The starting design is a nanobody of 124 residues, directed at an acyl carrier protein from Streptomyces, and it has no reliably predicted way of sitting on that target. All structures and effects described here are computed, not measured.

Target (possibly one domain of the protein): MIEDIVSAVVGRPVAAEDNFYDLGGTSLQAIRICTRIRKEAGVRISPEALFNSENIGEFAAAVAELRHAS

Starting nanobody: QVQLQESGGGLVQAGGSLRLSCAASGRTFGILALGWFRQAPGKEREFVATVDWNSNDIVYADFVKGRFTLSRDNAKNMVYLQMNSLKPEDTAVYYCGALSRSYVGGKRRVDYYWGQGTQVTVSS

Predicted complex (target, then binder):
Amino acid sequence: MIEDIVSAVVGRPVAAEDNFYDLGGTSLQAIRICTRIRKEAGVRISPEALFNSENIGEFAAAVAELRHAS
Amino acid sequence: QVQLQESGGGLVQAGGSLRLSCAASGRTFGILALGWFRQAPGKEREFVATVDWNSNDIVYADFVKGRFTLSRDNAKNMVYLQMNSLKPEDTAVYYCGALSRSYVGGKRRVDYYWGQGTQVTVSS
Repeated sequence: MIEDIVSAVVGRPVAAEDNFYDLGGTSLQAIRICTRIRKEAGVRISPEALFNSENIGEFAAAVAELRHAS
Repeated sequence: QVQLQESGGGLVQAGGSLRLSCAASGRTFGILALGWFRQAPGKEREFVATVDWNSNDIVYADFVKGRFTLSRDNAKNMVYLQMNSLKPEDTAVYYCGALSRSYVGGKRRVDYYWGQGTQVTVSS
């Protein structure tokens, strides 16, 4: 689950409606999140996708789309 | 926006060392992270190492296993990748990459910016 990966890296609960940038998400956290997604879900997604998503739910949907397209 | 210039690549025998340099210029105020990626022929570009520009915390890819060291010269907006114990599988084009703020259509965005790459070839 993408929200769980984000929560684990950020160190606190996140909701689908949270914006990663507004949460104070850092560049290293974004890289760690994307690395775990590649390892655990086999999806290659770039850190800018996390920063540029309106919220965590939108980011999770983007990951799901890449997973189905592969 | 931000401009990146790599240097230090070359040909080296297995077990050898190289030191890569990346100079950042232009709109450097927006840099969030600066680091290194690599792309071998027929493979996707993969993460190697990066430093968070504000915290100076560094992340390495698992395959690095202490063989590469990323360092930063804050006064010169430079990062260096010291590559030791090189293996033939390290052969790739190494790209400096900056995760940086940008402005597209008046919106707050974050994008990666890339240098032209520097070839590292490790012979057996």

Numbering runs sequentially along each chain rather than by an antibody scheme. Residues belong to the nanobody unless marked as the target's. Each variant is compared with the parent sequence, the best design so far, which is initially the starting design.

## Variant 1: position 99

Q: What does p.Leu99Phe in CDR3 do?

A: It is predicted to impair binding. Neither leucine nor the larger, aromatic phenylalanine gives a dependable pose, so contacts cannot explain the difference.

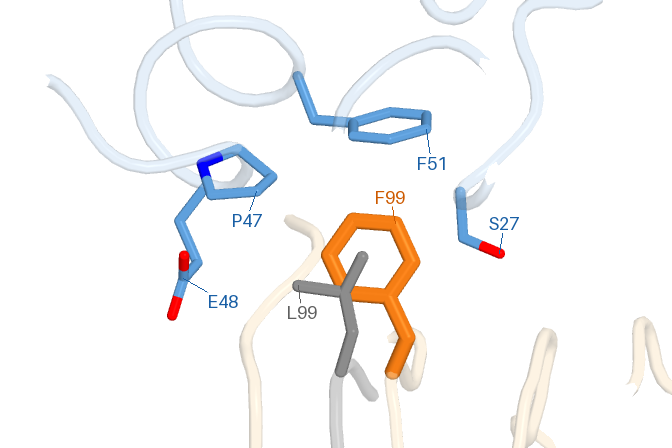
The p.Leu99Phe change near target Ser27, Pro47, Glu48 and Phe51, with the old side chain gray, the new one orange and target residues blue. Only one of the repeated predictions is pictured each time, with dashes for its possible hydrogen bonds; the text follows the consensus of the predictions, so the two can differ.

## Variant 2: position 99

Q: How does the still bulkier p.Leu99Trp fare?

A: This change is also predicted to impair binding. The nanobody's placement remains uncertain, leaving the cause unclear, and Leu99 stays.

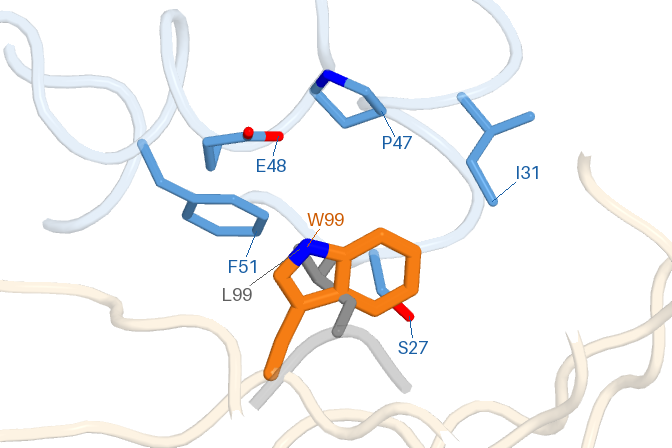
The p.Leu99Trp change with target Ser27, Ile31, Pro47, Glu48 and Phe51.

## Variant 3: position 32

Q: What follows from p.Leu32Pro in CDR1?

A: Binding is predicted to be impaired. Proline restricts the backbone and removes its amide hydrogen, but without a trustworthy pose that is only a possible cause.

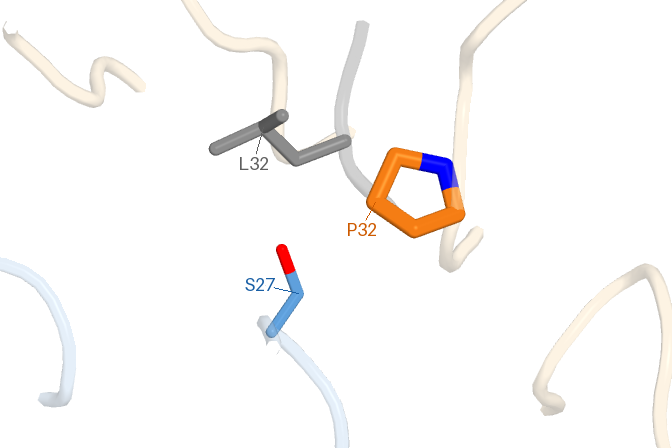
The p.Leu32Pro change beside target Ser27.

## Variant 4: positions 109 and 111

Q: What happens with p.Arg109Val and p.Asp111Ser together in CDR3?

A: The pair is predicted to improve binding greatly, and this variant becomes the parent sequence. A credible pose emerges, with Val109 grazing target Asn52 and Ser111 grazing target Glu48. Such light contacts suggest that removing something unfavorable, perhaps an aspartate near a glutamate, matters more than adding grip. This comparison cannot divide the credit.

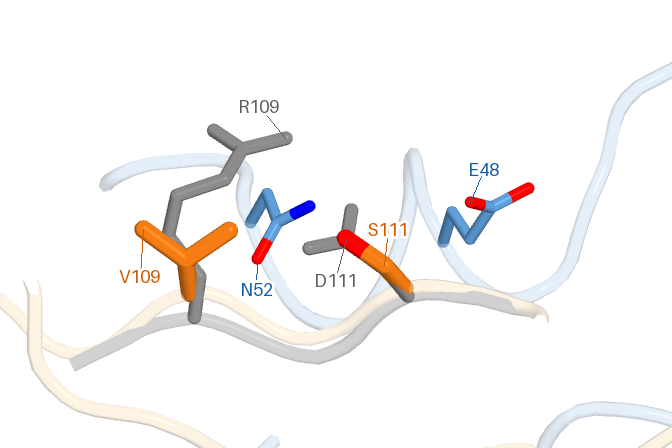
The p.Arg109Val and p.Asp111Ser changes with target Glu48 and Asn52.

## Variant 5: position 59

Q: What is the effect of p.Val59Ile in CDR2?

A: The change is predicted to improve binding and joins the parent sequence. Valine rests against target Leu28, while isoleucine also reaches target Arg32 on the same helix. Its extra carbon probably extends the nonpolar contact.

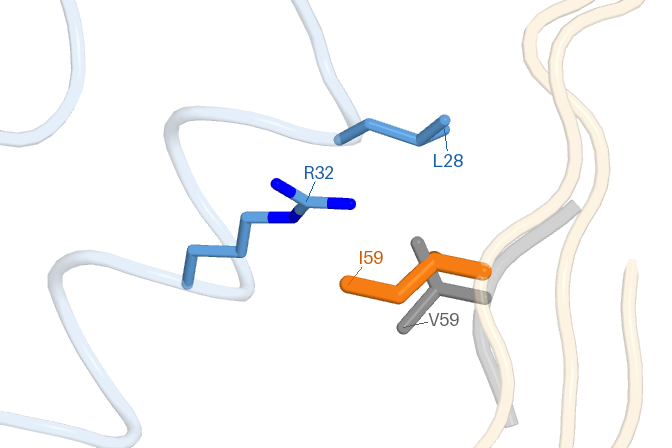
The p.Val59Ile change with target Leu28 and Arg32.

## Variant 6: position 108

Q: How does p.Arg108Pro in CDR3 compare?

A: It is predicted to impair binding severely. Arginine hydrogen-bonds to target Asn19, lies against target Tyr21 and forms a salt bridge with target Asp22. Proline merely brushes target Asn52, and Arg101 loses its hydrogen bond to target Tyr21. New packing by Ile59 and Val110 apparently cannot replace this polar network.

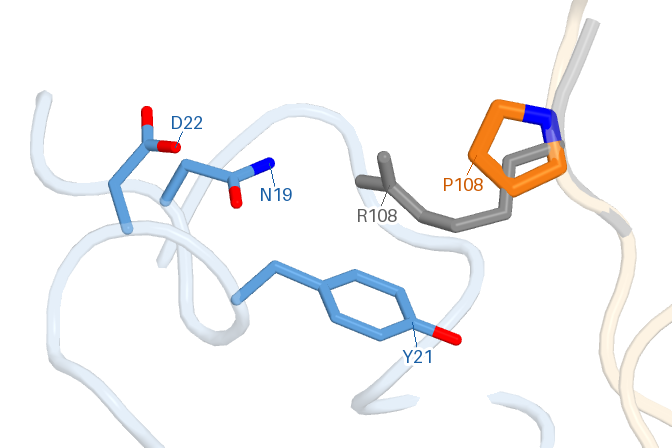
The p.Arg108Pro change with target Asn19, Tyr21 and Asp22.

## Variant 7: position 101

Q: What does p.Arg101Ile in CDR3 do?

A: Predicted binding is essentially unchanged, so the parent sequence stays. Isoleucine keeps arginine's packing against target Tyr21 but gives up the hydrogen bond to it, while Ile59 gains contact with target Ile31. That bond seems dispensable when packing remains.

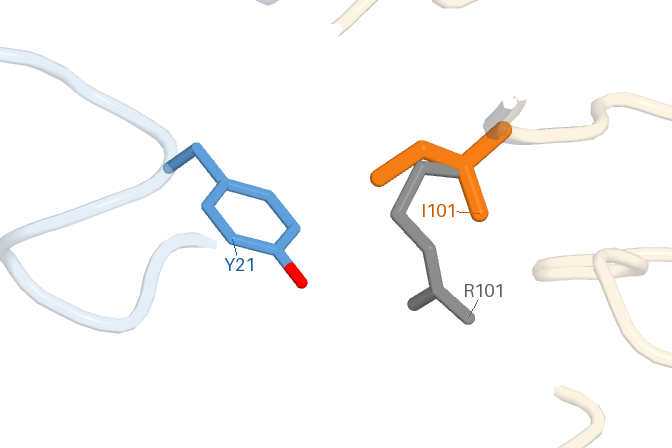
The p.Arg101Ile change beside target Tyr21.

## Variant 8: position 101

Q: And p.Arg101Pro at the same site?

A: Proline is predicted to impair binding. It has no lasting contact with target Tyr21 or any other target residue, and Arg108 loses its hydrogen bond to target Asn19. Leu32 and Val110 gain contacts, yet the comparison with isoleucine suggests that position 101 needs to reach the tyrosine without distorting the loop.

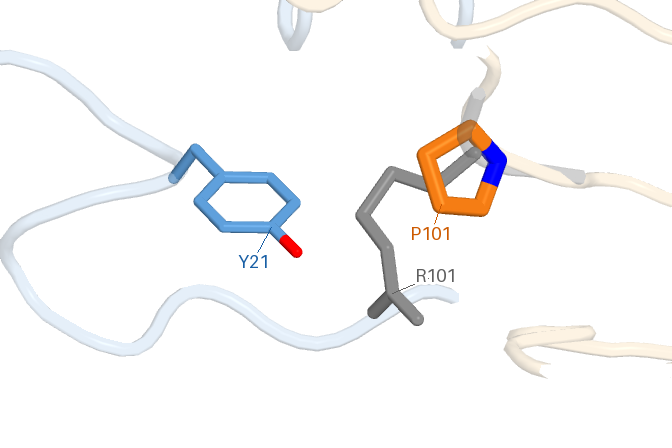
The p.Arg101Pro change beside target Tyr21.

## Variant 9: position 34

Q: What comes of p.Leu34Ile in CDR1?

A: The change is predicted to leave binding about the same and is not kept. Neither residue consistently touches the target, which fits a neutral swap between similar hydrophobic side chains.

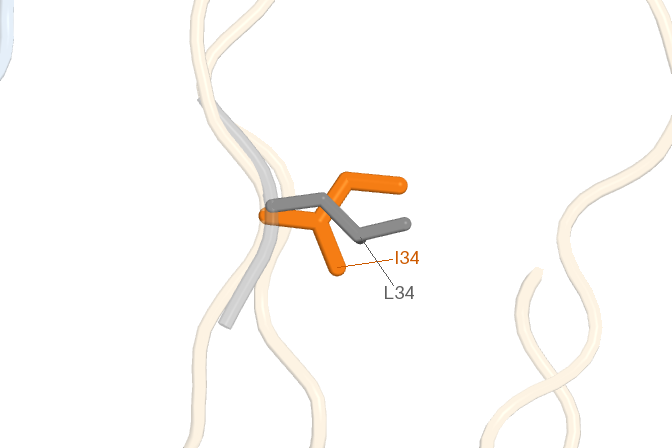
The p.Leu34Ile change, with no target residue near enough to draw.

## Variant 10: positions 57 and 112

Q: How do p.Asp57Ser in CDR2 and p.Tyr112Lys in CDR3 fare together?

A: They are predicted to impair binding sharply. In the parent sequence, Asp57 only skims target Leu28, whereas Tyr112 lies against target Pro47 and Glu48 and makes a backbone hydrogen bond with the latter. The variant has no dependable pose. Losing the ring is the likelier cause, though neither change is tested alone.

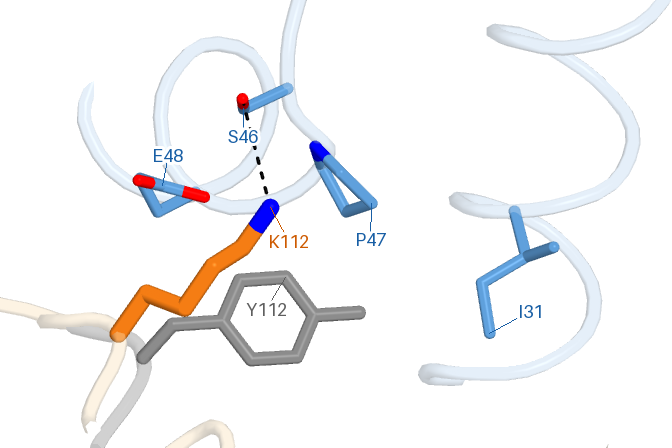
The p.Tyr112Lys change with target Ile31, Ser46, Pro47 and Glu48.

## Variant 11: position 99

Q: What does p.Leu99Met do to the current parent sequence?

A: Methionine is predicted to impair binding. Leucine contacts target Phe51, and methionine adds target Ser27, Ile31 and Pro47, with Ile59 and Val110 also gaining contacts. This wider reach does not explain the loss. Leucine's compact, branched shape may simply fit better.

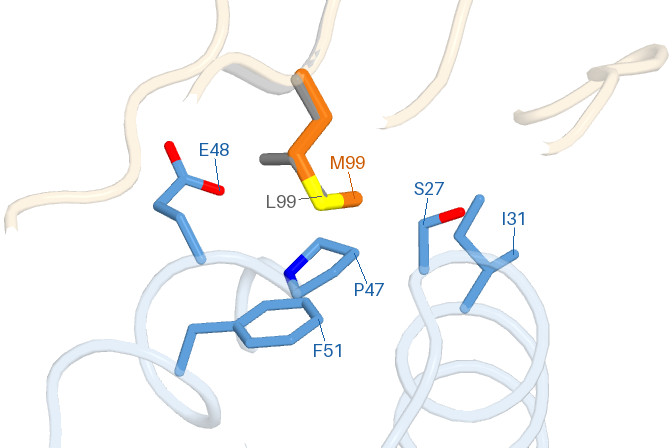
The p.Leu99Met change with target Ser27, Ile31, Pro47, Glu48 and Phe51.

## Variant 12: position 111

Q: What is the result of p.Ser111Pro in CDR3?

A: Binding is predicted to be heavily impaired. Serine lightly touches target Glu48, proline grazes both that residue and target Asn52, and Leu32 and Ile59 gain packing. The contacts offer no clear cause, though proline may strain the backbone next to Tyr112.

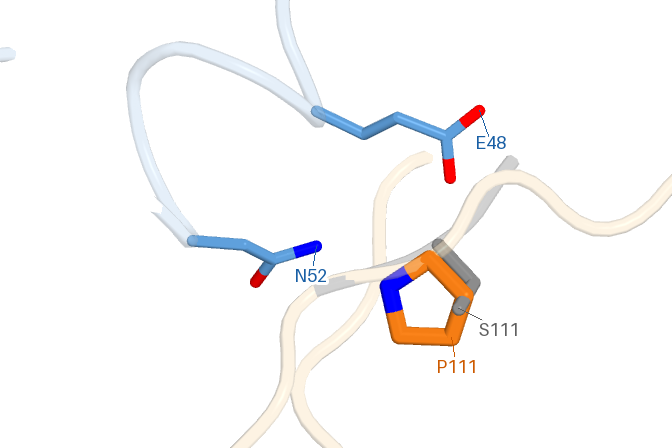
The p.Ser111Pro change with target Glu48 and Asn52.

## Variant 13: position 111

Q: What if p.Ser111Asp restores the starting residue?

A: The reversal is predicted to impair binding greatly. Aspartate skims target Glu48 and Asn52, and although Val110 gains contact with that glutamate, Tyr112 loses its backbone hydrogen bond to it. Repulsion between the acidic side chains is plausible. This isolates position 111 and suggests that serine contributes to the gain in variant 4.

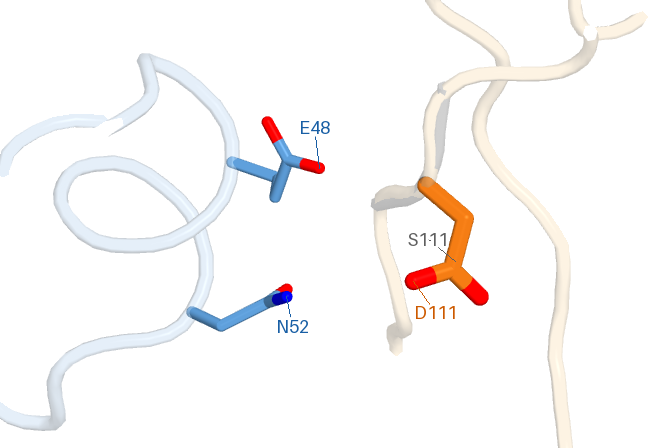
The p.Ser111Asp change with target Glu48 and Asn52.

## Variant 14: positions 99 and 112

Q: What do p.Leu99Arg and p.Tyr112Thr do in combination?

A: Together they are predicted to impair binding markedly. Leu99 normally meets target Phe51, and Tyr112 covers target Pro47 and Glu48, but the variant has no settled pose. A charge at a nonpolar site and the loss of a ring could each be responsible.

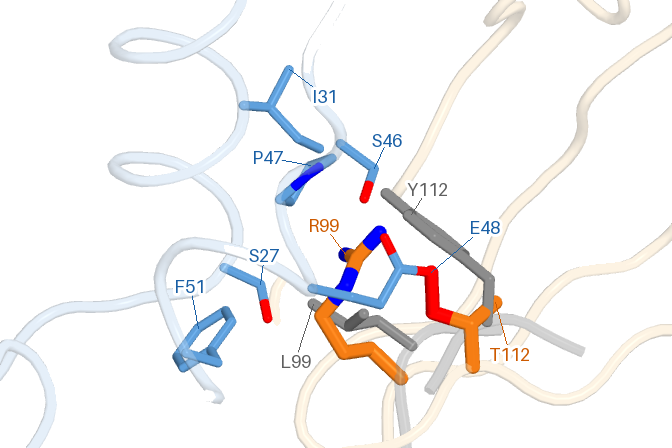
The p.Leu99Arg and p.Tyr112Thr changes with target residues including Pro47, Glu48 and Phe51.

## Variant 15: positions 99 and 108

Q: How does p.Leu99Gly fare alongside p.Arg108Gln?

A: This pair is predicted to impair binding severely. The pose becomes uncertain. Glycine has no side chain to offer target Phe51, and neutral glutamine cannot reproduce the salt bridge to target Asp22. Their separate costs are unknown.

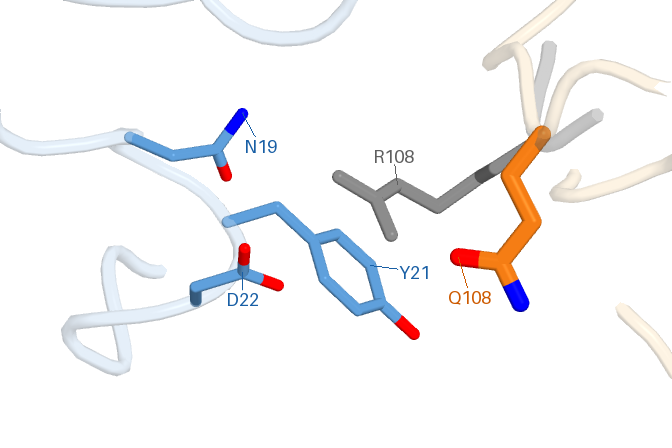
The p.Arg108Gln change, laid onto the parent sequence's pose, with target Asn19, Tyr21 and Asp22.

## Variant 16: positions 109 and 112

Q: What follows from p.Val109Leu with p.Tyr112Ser?

A: The combination is predicted to impair binding greatly. Leu109, like valine, only brushes target Asn52. Ser112 hydrogen-bonds to target Glu48 but lacks tyrosine's packing there and against target Pro47. Leu99 shifts from target Phe51 to Pro47, and Arg101 loses its hydrogen bond to target Tyr21. The missing ring is the probable cause, although it is never removed alone.

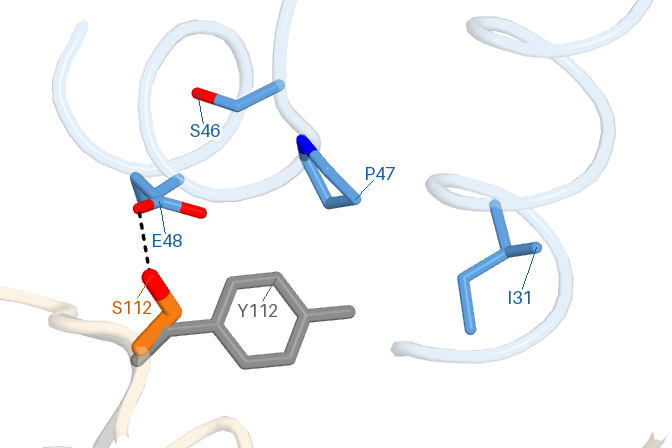
The p.Tyr112Ser change with target Ile31, Ser46, Pro47 and Glu48.

## Variant 17: position 33

Q: What is the effect of p.Ala33Gly in CDR1?

A: Glycine is predicted to improve binding and enters the parent sequence. Both residues make only slight contact with target Ser27, but neighboring Leu32 now rests against target Phe51. Extra room or flexibility may let the loop settle. That contact also appears in variants 8 and 12, so it guarantees nothing by itself.

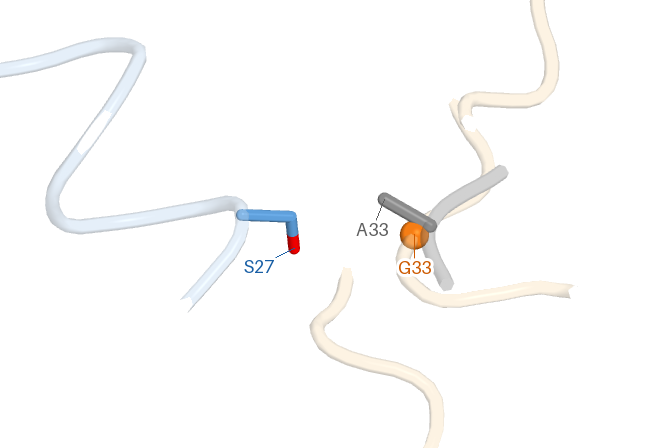
The p.Ala33Gly change beside target Ser27.

## Variant 18: position 51

Q: How does p.Val51Trp in CDR2 compare?

A: It is predicted to impair binding. Valine grazes target Leu28, and tryptophan also brushes target Ser27. Leu32 gains contact with target Tyr21, and Asp52 gains a hydrogen bond to the backbone of target Ser27. These gains do not explain the loss, though the large ring may crowd the nanobody itself.

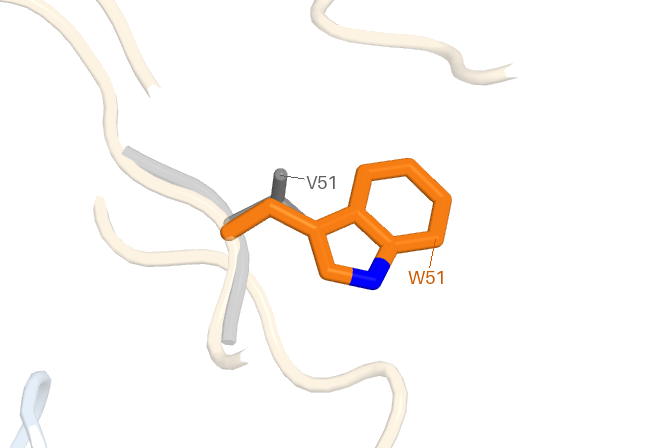
The p.Val51Trp change, with no target residue close enough to draw.

## The resulting design

Variant 17 is the best overall, carrying p.Ala33Gly, p.Val59Ile, p.Arg109Val and p.Asp111Ser. It has a confidently modelled interface and is predicted to bind far better than the starting design.

Final nanobody: QVQLQESGGGLVQAGGSLRLSCAASGRTFGILGLGWFRQAPGKEREFVATVDWNSNDIIYADFVKGRFTLSRDNAKNMVYLQMNSLKPEDTAVYYCGALSRSYVGGKRVVSYYWGQGTQVTVSS

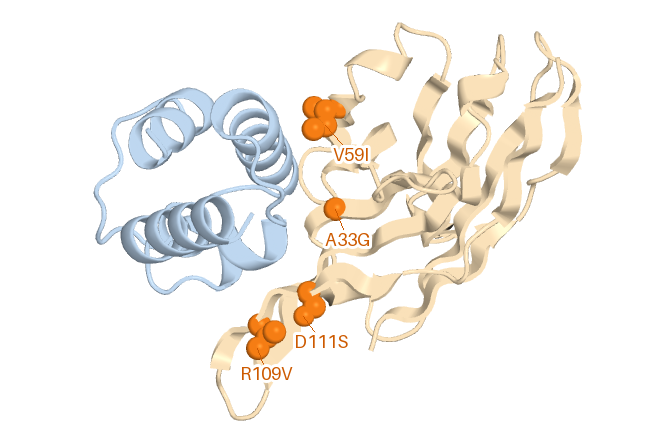
The whole final complex, with the target pale blue, the nanobody pale orange and side chains that differ from the start as orange spheres.

## What this target asks of a binder

The predictions favor nonpolar cover for the target's helical surface, with polar contacts around it. Leu32, Leu99 and Val110 gather around target Phe51, and leucine outperforms every alternative tried at 99. Ile59 spans target Leu28, Ile31 and Arg32, while Phe47 and Thr50 also meet target Ile31. Tyr112 supplies a ring for target Pro47 and Glu48.

At target Asn19, Tyr21 and Asp22, the predictions favor the long, positive side chain of Arg108. Position 101 seems mainly to need packing against target Tyr21, from either arginine or isoleucine. Asp52 and the Leu32 backbone hydrogen-bond to target Ser27, and framework Glu44 forms a salt bridge with target Arg44, though positions 44 and 52 go untested.

Small residues are favored at two lightly contacting sites, glycine at 33 and serine at 111. The predictions argue against aspartate at 111, proline at 32, 101, 108 or 111, aromatic bulk at 51 or 99, and probably any loss of the ring at 112. Additional contacts alone do not mean better predicted binding.